Mutating a minibinder against thymidylate kinase

Target, thymidylate kinase: MFITLEGIEGSGKTTQIQAIAQWLTAAGCDCLITREPGGTPIGGQIRSVLLHPDNRDLAPTAELLLYVADRVQHLETVVCPALAADKVVVCDRYFDATLVYQGYARGLDSDMIRQLHQLACKGLTPDLTLLMDLEPEAGLARAWRRPHHRRRRR

Starting binder: QKDNTRKLRARLRLPPDDDDDDDDDPPYLNLKFRYSPKDGKYRVRYSYEDDDGDEEFEEVEFDKKFIKEFIKKKLKKLGKSNFFELMLYLLELL

This is the structural model for those sequences.
Amino acid sequence: MFITLEGIEGSGKTTQIQAIAQWLTAAGCDCLITREPGGTPIGGQIRSVLLHPDNRDLAPTAELLLYVADRVQHLETVVCPALAADKVVVCDRYFDATLVYQGYARGLDSDMIRQLHQLACKGLTPDLTLLMDLEPEAGLARAWRRPHHRRRRR
Amino acid sequence: QKDNTRKLRARLRLPPDDDDDDDDDPPYLNLKFRYSPKDGKYRVRYSYEDDDGDEEFEEVEFDKKFIKEFIKKKLKKLGKSNFFELMLYLLELL
Repeated sequence: MFITLEGIEGSGKTTQIQAIAQWLTAAGCDCLITREPGGTPIGGQIRSVLLHPDNRDLAPTAELLLYVADRVQHLETVVCPALAADKVVVCDRYFDATLVYQGYARGLDSDMIRQLHQLACKGLTPDLTLLMDLEPEAGLARAWRRPHHRRRRR
Repeated sequence: QKDNTRKLRARLRLPPDDDDDDDDDPPYLNLKFRYSPKDGKYRVRYSYEDDDGDEEFEEVEFDKKFIKEFIKKKLKKLGKSNFFELMLYLLELL
């Protein structure tokens, strides 16, 4: 079971993640809490590049690829092993954040971002995504819509 | 306070059809929960994407008894009724 939480900083996500973990544990579930970017030691180094204020000249496509690289490392070494061990994974931010910030905010092509997710992350999607306690930003609302019917992908 | 309404949005991945083509995207259920402590009422709005990419919206107002029937009708075959209980728990905790 793969659960993700999305929302802006200061929305109370940390408190809600702890409440979810407590509820799952009381229900008899083995729960793993993690985050993106920086959910692994290598991902922590990638996060430092992404978030450092001196790196403001990082190209938008390079920025996207670093988020994808962090996600690949995280999925392969943390998330997928936990899912295979029948754990419930609760992840603070995932693919929806990439669509909102790299797609809608930075102006990168959303279809390209979805194709990268399919190629690099095997299209792994959460079973449940929660948006906590705030009106959704316009970008997040659009990210939750389906793009096109699959027949058009031929 | 009049506007103590608590809100929670969720996207739930539905299981693929038994006859799935590998190229089809999985269906999603979008849920908007609202809880008003003043009247004790839950409200859920839910939607599916249609074939043209437009979202169809249905909205239902109910008490806890109706929520359990909603779980049986919409989420029972998913084995996902625990997510609905979790969402109610979180909504009341906010």

Every structure and binding effect here comes from computation, not from measurement.

1. If I introduce L8->Q, A10->E, P26->L and L86->A into the binder, does binding go down? Result: Yes, it is predicted to drop sharply, so the starting design remains the parent. Alanine shortens a helix 2 leucine that rests against target I20 and W23, while strand 1 becomes more polar beside target L130 and L131. Both plausibly cost hydrophobic contact, though the variant cannot be placed reliably.

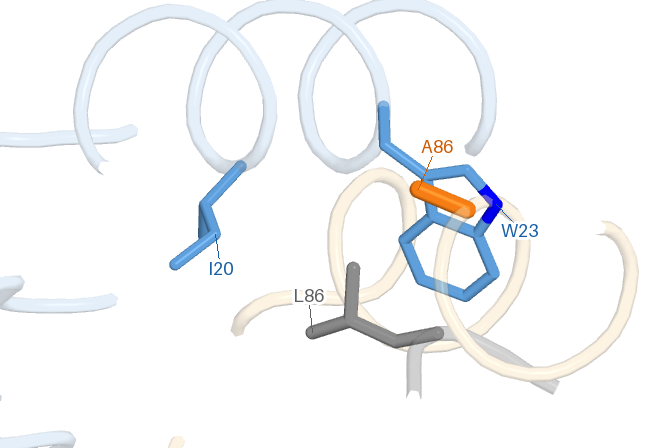
L86->A, overlaid on the parent's pose, with the old side chain gray, the new one orange, and target I20 and W23 blue. Each close-up shows one of several predicted models, with close polar atoms joined by dashes; some don't hold up in repeat predictions, and the text doesn't count them.

2. Is the variant with L8->V, K80->G and F83->N a weaker or stronger partner? Result: Weaker, the prediction suggests, with no dependable pose. In the parent's helix 2, K80 forms a salt bridge with target D127, and F83 lies against target M1 and L128. Removing that charge and that ring may undo both contacts.

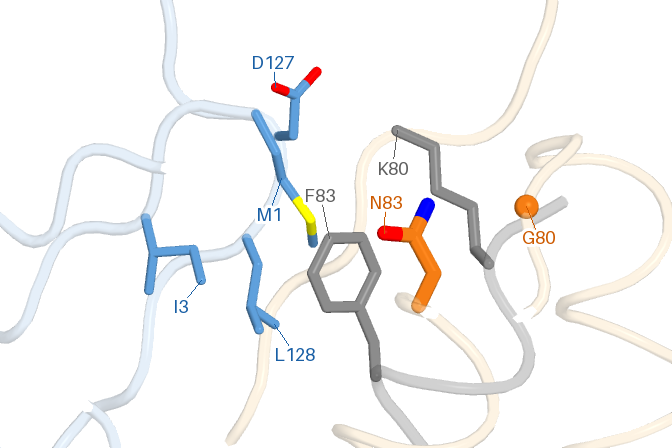
F83->N and K80->G near target M1, I3, D127 and L128.

3. Is binding impaired by R13->K, D25->P, D51->K and E55->V? Result: Yes, severely, by prediction. The parent's R13, on strand 1, hydrogen-bonds to target P126 and pairs with target D127; the other three positions make little or no contact. Losing three acids might disfavor approach to target R145, R146 and R150, but without a trustworthy pose the cause stays open.

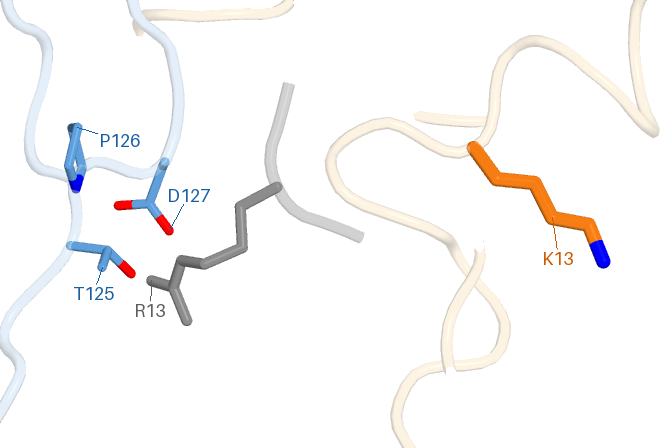
R13->K, overlaid on the parent's pose, beside target T125, P126 and D127.

4. Is binding lower or higher after R9->V, R13->K and Y89->F? Result: Higher, as modelled, and this becomes the parent. V9 keeps the backbone hydrogen bond to target L131, and valine generally suits a strand. K13 gives up the salt bridge to target D127 but hydrogen-bonds to target T125. F89, without the hydroxyl, adds target I20 to its contacts with A19 and W23. The pose also moves, and no mutation can take sole credit.

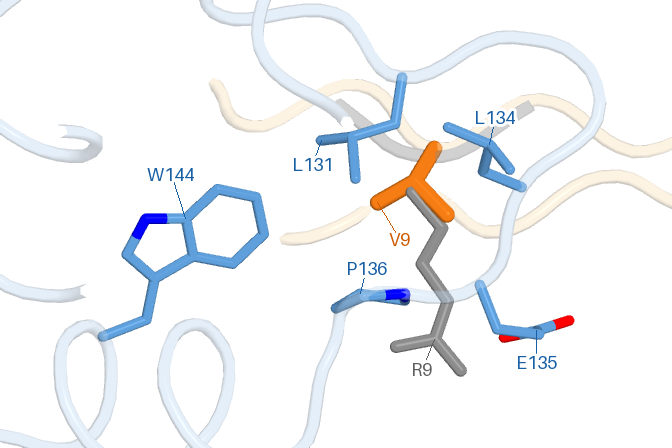
R9->V among target L131, P136 and W144.

5. Do R11->E, P16->Y, D23->F and E56->A make a better binder than the parent? Result: No, a far poorer one is predicted, with no reliable placement. Only R11 has steady contacts in the parent, bonding to the backbone of target T129 and leaning on target W144. Its charge reversal is the natural suspect, since glutamate suits an aromatic face less well than arginine.

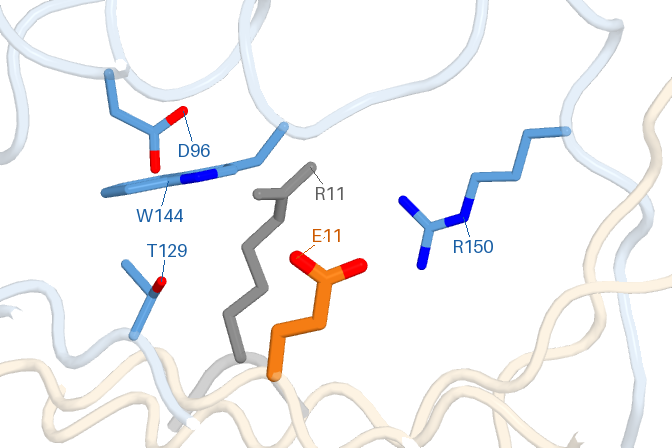
R11->E with target D96, T129, W144 and R150.

6. Does the variant with K7->R and L78->E hold the target more tightly? Result: Seemingly yes, by prediction, and both mutations are carried forward. R7, on strand 1, keeps the backbone bond to target D133, though binder positions 7 and 34 lose salt bridges to target E135. Position 78, in helix 1, makes no lasting contact either way. The contacts do not explain the gain.

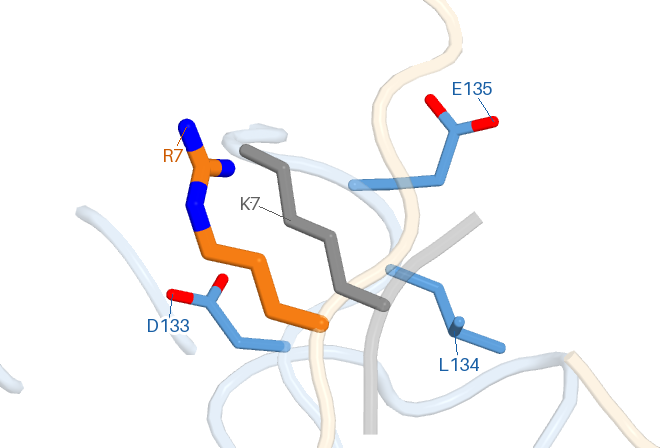
K7->R beside target D133, L134 and E135.

7. If I introduce R6->N and L88->V, does binding go down? Result: Yes, computed binding falls steeply. Neither position engages the target steadily before or after, yet the binder shifts. Asparagine is a poor strand former and valine a poor helix former, so the effect may run through the binder's own fold.

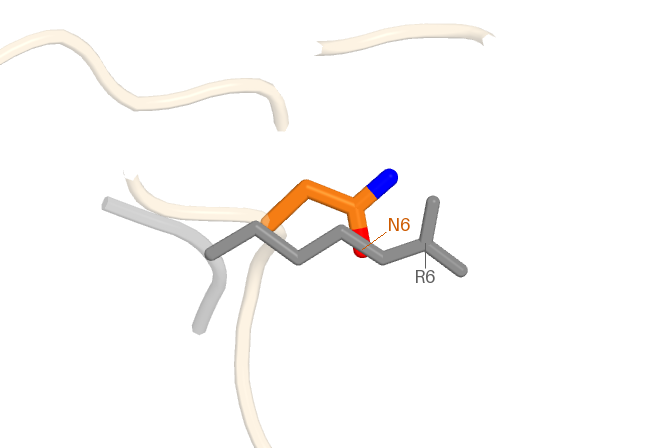
R6->N, with the parent overlaid on the new pose and no target residue close enough to draw.

8. Is the variant with R6->N, D50->S and D51->K a weaker or stronger partner? Result: Weaker, it appears from the model. N6 grazes target D133, L134 and P136, while loop residues S50 and K51 brush target R146. As the pose moves, binder Y28 gains contact with target R146, but R7 stops packing against target D133 and F89 leaves target I20, perhaps the costlier changes.

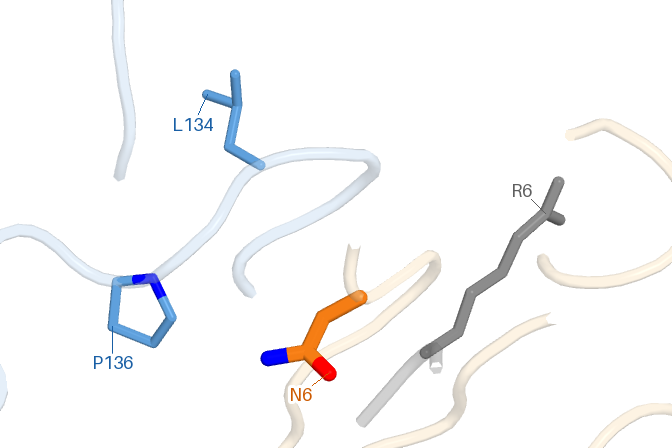
R6->N near target L134 and P136.

9. Is binding impaired by N4->G, L12->F, D50->S and L93->M? Result: Not at all; predicted binding is enhanced, giving a new parent. On strand 1, F12 settles against target L128, which leucine only skimmed. In helix 2, M93 makes new contacts with target Q16 and A19. Loop residues G4 and S50 have no steady partners, so the added packing is the likelier explanation.

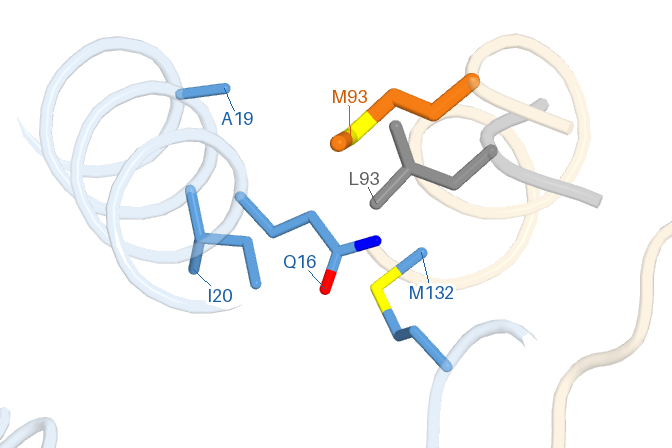
L93->M with target Q16, A19, I20 and M132.

10. Is binding lower or higher after R6->Y, D23->T, D24->E and E49->L? Result: Much lower, as computed. In the current parent, R6 forms a salt bridge with target D133, and E49, on strand 3, rests on target W144. Both interactions vanish, and F89 loses target I20. Y6 gains backbone bonds to target D133 and L134, apparently too little compensation.

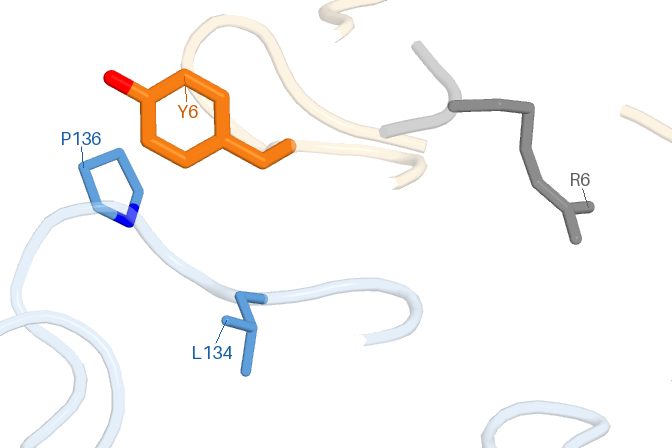
R6->Y near target L134 and P136, with the parent overlaid on the new pose.

11. Is the version with R7->K, V9->M, E49->L and F89->I a better binder than the parent? Result: No, it is expected to be much poorer. K7 lacks the salt bridge that R7 now makes with target E135, and M9 loses target P136. I89 keeps target W23 but not A19 or I20, suggesting that isoleucine cannot span the patch.

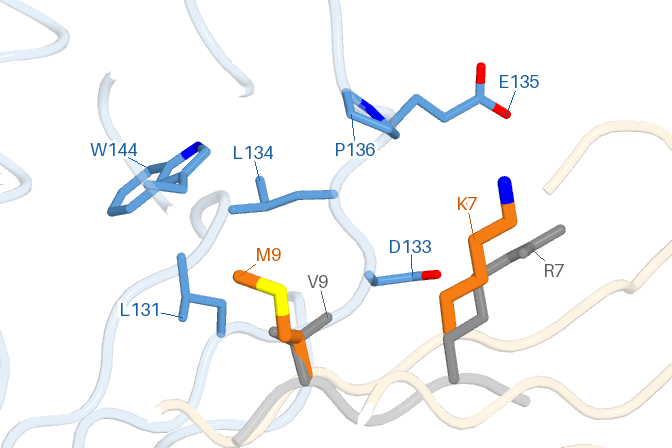
V9->M and R7->K along target L131, D133, E135, P136 and W144.

12. Does the variant with K13->Y, D24->Q, Y28->Q and F83->I hold on more tightly? Result: Seemingly not; its modelled grip loosens greatly, and no clear pose emerges. Tyrosine may disrupt K13's hydrogen bonds to target T125, and isoleucine may cover target M1 and L128 less well than F83 does.

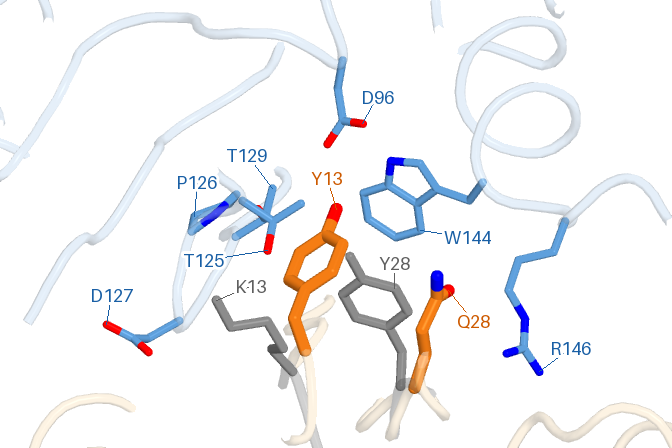
K13->Y and Y28->Q with target residues including T125, P126 and D127.

13. If I introduce E49->F, N82->Q and F89->M, does binding go down? Result: Yes, it drops in the prediction. M89 still reaches target A19, I20 and W23. However, position 49 trades target W144 for R146, and V9 no longer packs against target L131. Those losses may matter, as may replacing a rigid ring with a flexible chain.

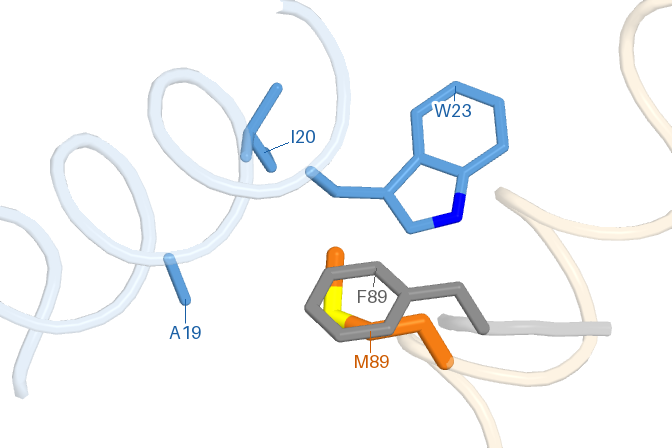
F89->M against target A19, I20 and W23.

14. Is the variant with F12->W, E49->K, F89->Y and L94->F a weaker or stronger partner? Result: Far weaker, the model suggests. W12 adds target M1, but F83 loses target L128, K49 leaves target W144, and M93 loses target Q16. Y89 misses target I20, as in the starting design, hinting that a hydroxyl fits this hydrophobic patch poorly.

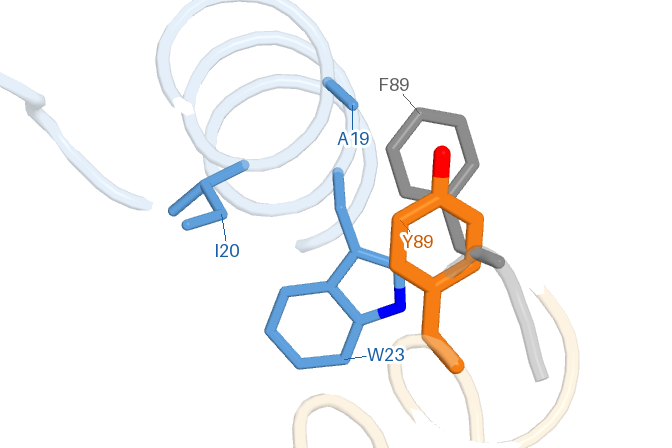
F89->Y beside target A19, I20 and W23.

15. Is binding impaired by R6->N, D17->E and N82->K? Result: Yes, heavy impairment is predicted. N6 forfeits the salt bridge to target D133, and K82 only grazes target W23 and C29. The binder shifts, gaining contacts with target M1 and I3, while F89 loses target I20 and L90 loses target L130. Helix 2 may be less well seated.

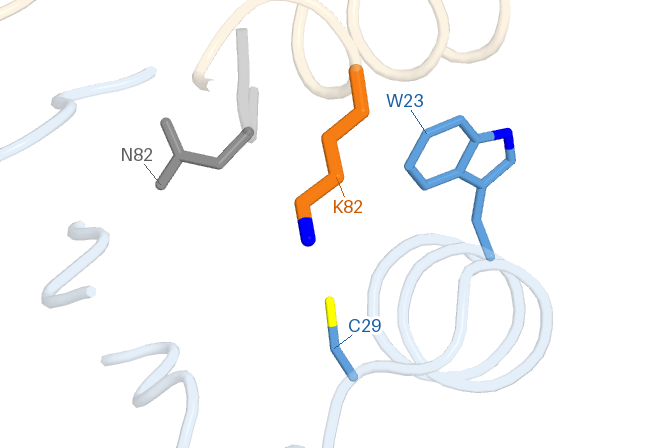
N82->K near target W23 and C29, with the parent overlaid on the new pose.

16. Is binding lower or higher after R6->N and D20->A? Result: Far lower, by computation. The salt bridge to target D133 goes again, along with packing by V9, F89 and L90 against target L131, I20 and L130, respectively. Binder loop position 20 has no steady contact, so suspicion falls on R6->N, although it is not tested alone.

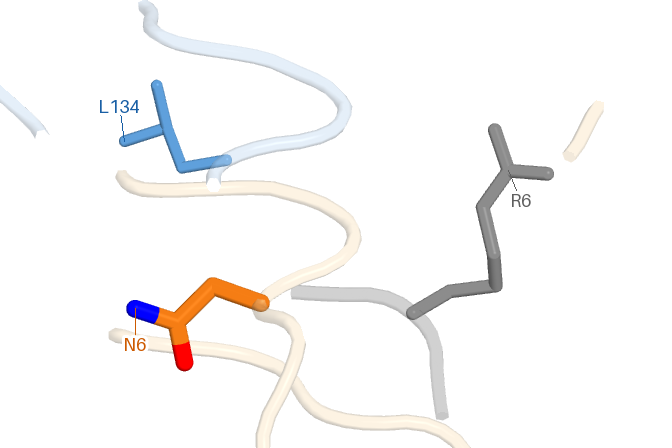
R6->N near target L134, with the parent overlaid on the new pose.

17. Do R6->N and E85->G make a better binder than the parent? Result: No, the prediction is a poorer one. N6 merely brushes target D133 and L134, and G85 nearly loses the contact E85 makes with target W23. Glycine may also loosen helix 2.

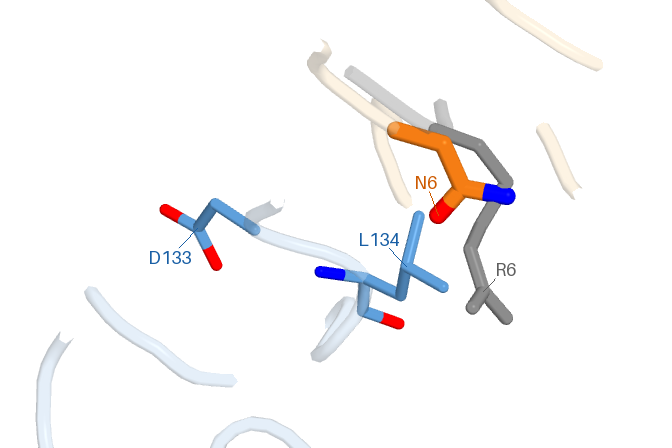
R6->N beside target D133 and L134.

The best design is the parent from round 9, predicted to bind far better than the start, with a confidently modelled interface. It carries N4->G, K7->R, R9->V, L12->F, R13->K, D50->S, L78->E, Y89->F and L93->M.

Final binder: QKDGTRRLVARFKLPPDDDDDDDDDPPYLNLKFRYSPKDGKYRVRYSYESDDGDEEFEEVEFDKKFIKEFIKKKLKKEGKSNFFELMLFLLEML

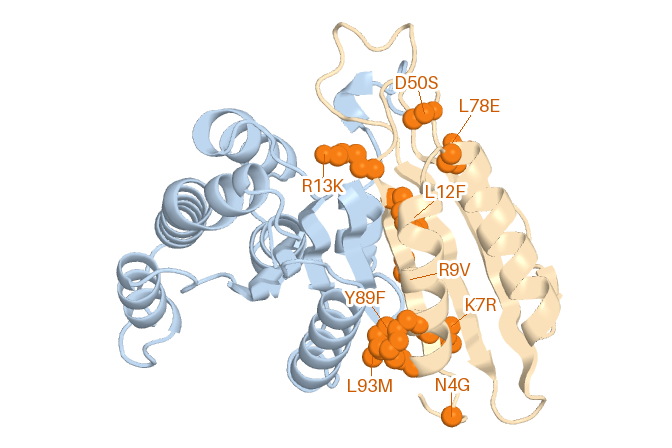
The final complex, with the target pale blue, the binder pale orange, and side chains that differ from the start as orange spheres.

So what does this target want? The predictions favor a binder strand whose positions 7, 9, 11 and 13 pair, backbone to backbone, with target D133, L131, T129 and D127. Along it, they favor arginines at 6 and 7 for target D133 and E135, compact valine at 9 and arginine at 11 against target W144, phenylalanine at 12 against target L128, and lysine at 13 near target T125. They also favor a hydrophobic face on helix 2: F83 on target M1 and L128, with L86, F89, L90 and M93 covering the patch around target A19, I20 and W23. Binder E85 and E49 add packing against target W23 and W144, respectively.

Because the mutations come in groups, advice on single positions is inference. Still, the predictions argue against replacing R6 or E49, reversing the charge at 11, shrinking the helix's contact residues or making its hydrophobic face polar, and exchanging F89 for tyrosine, isoleucine or methionine.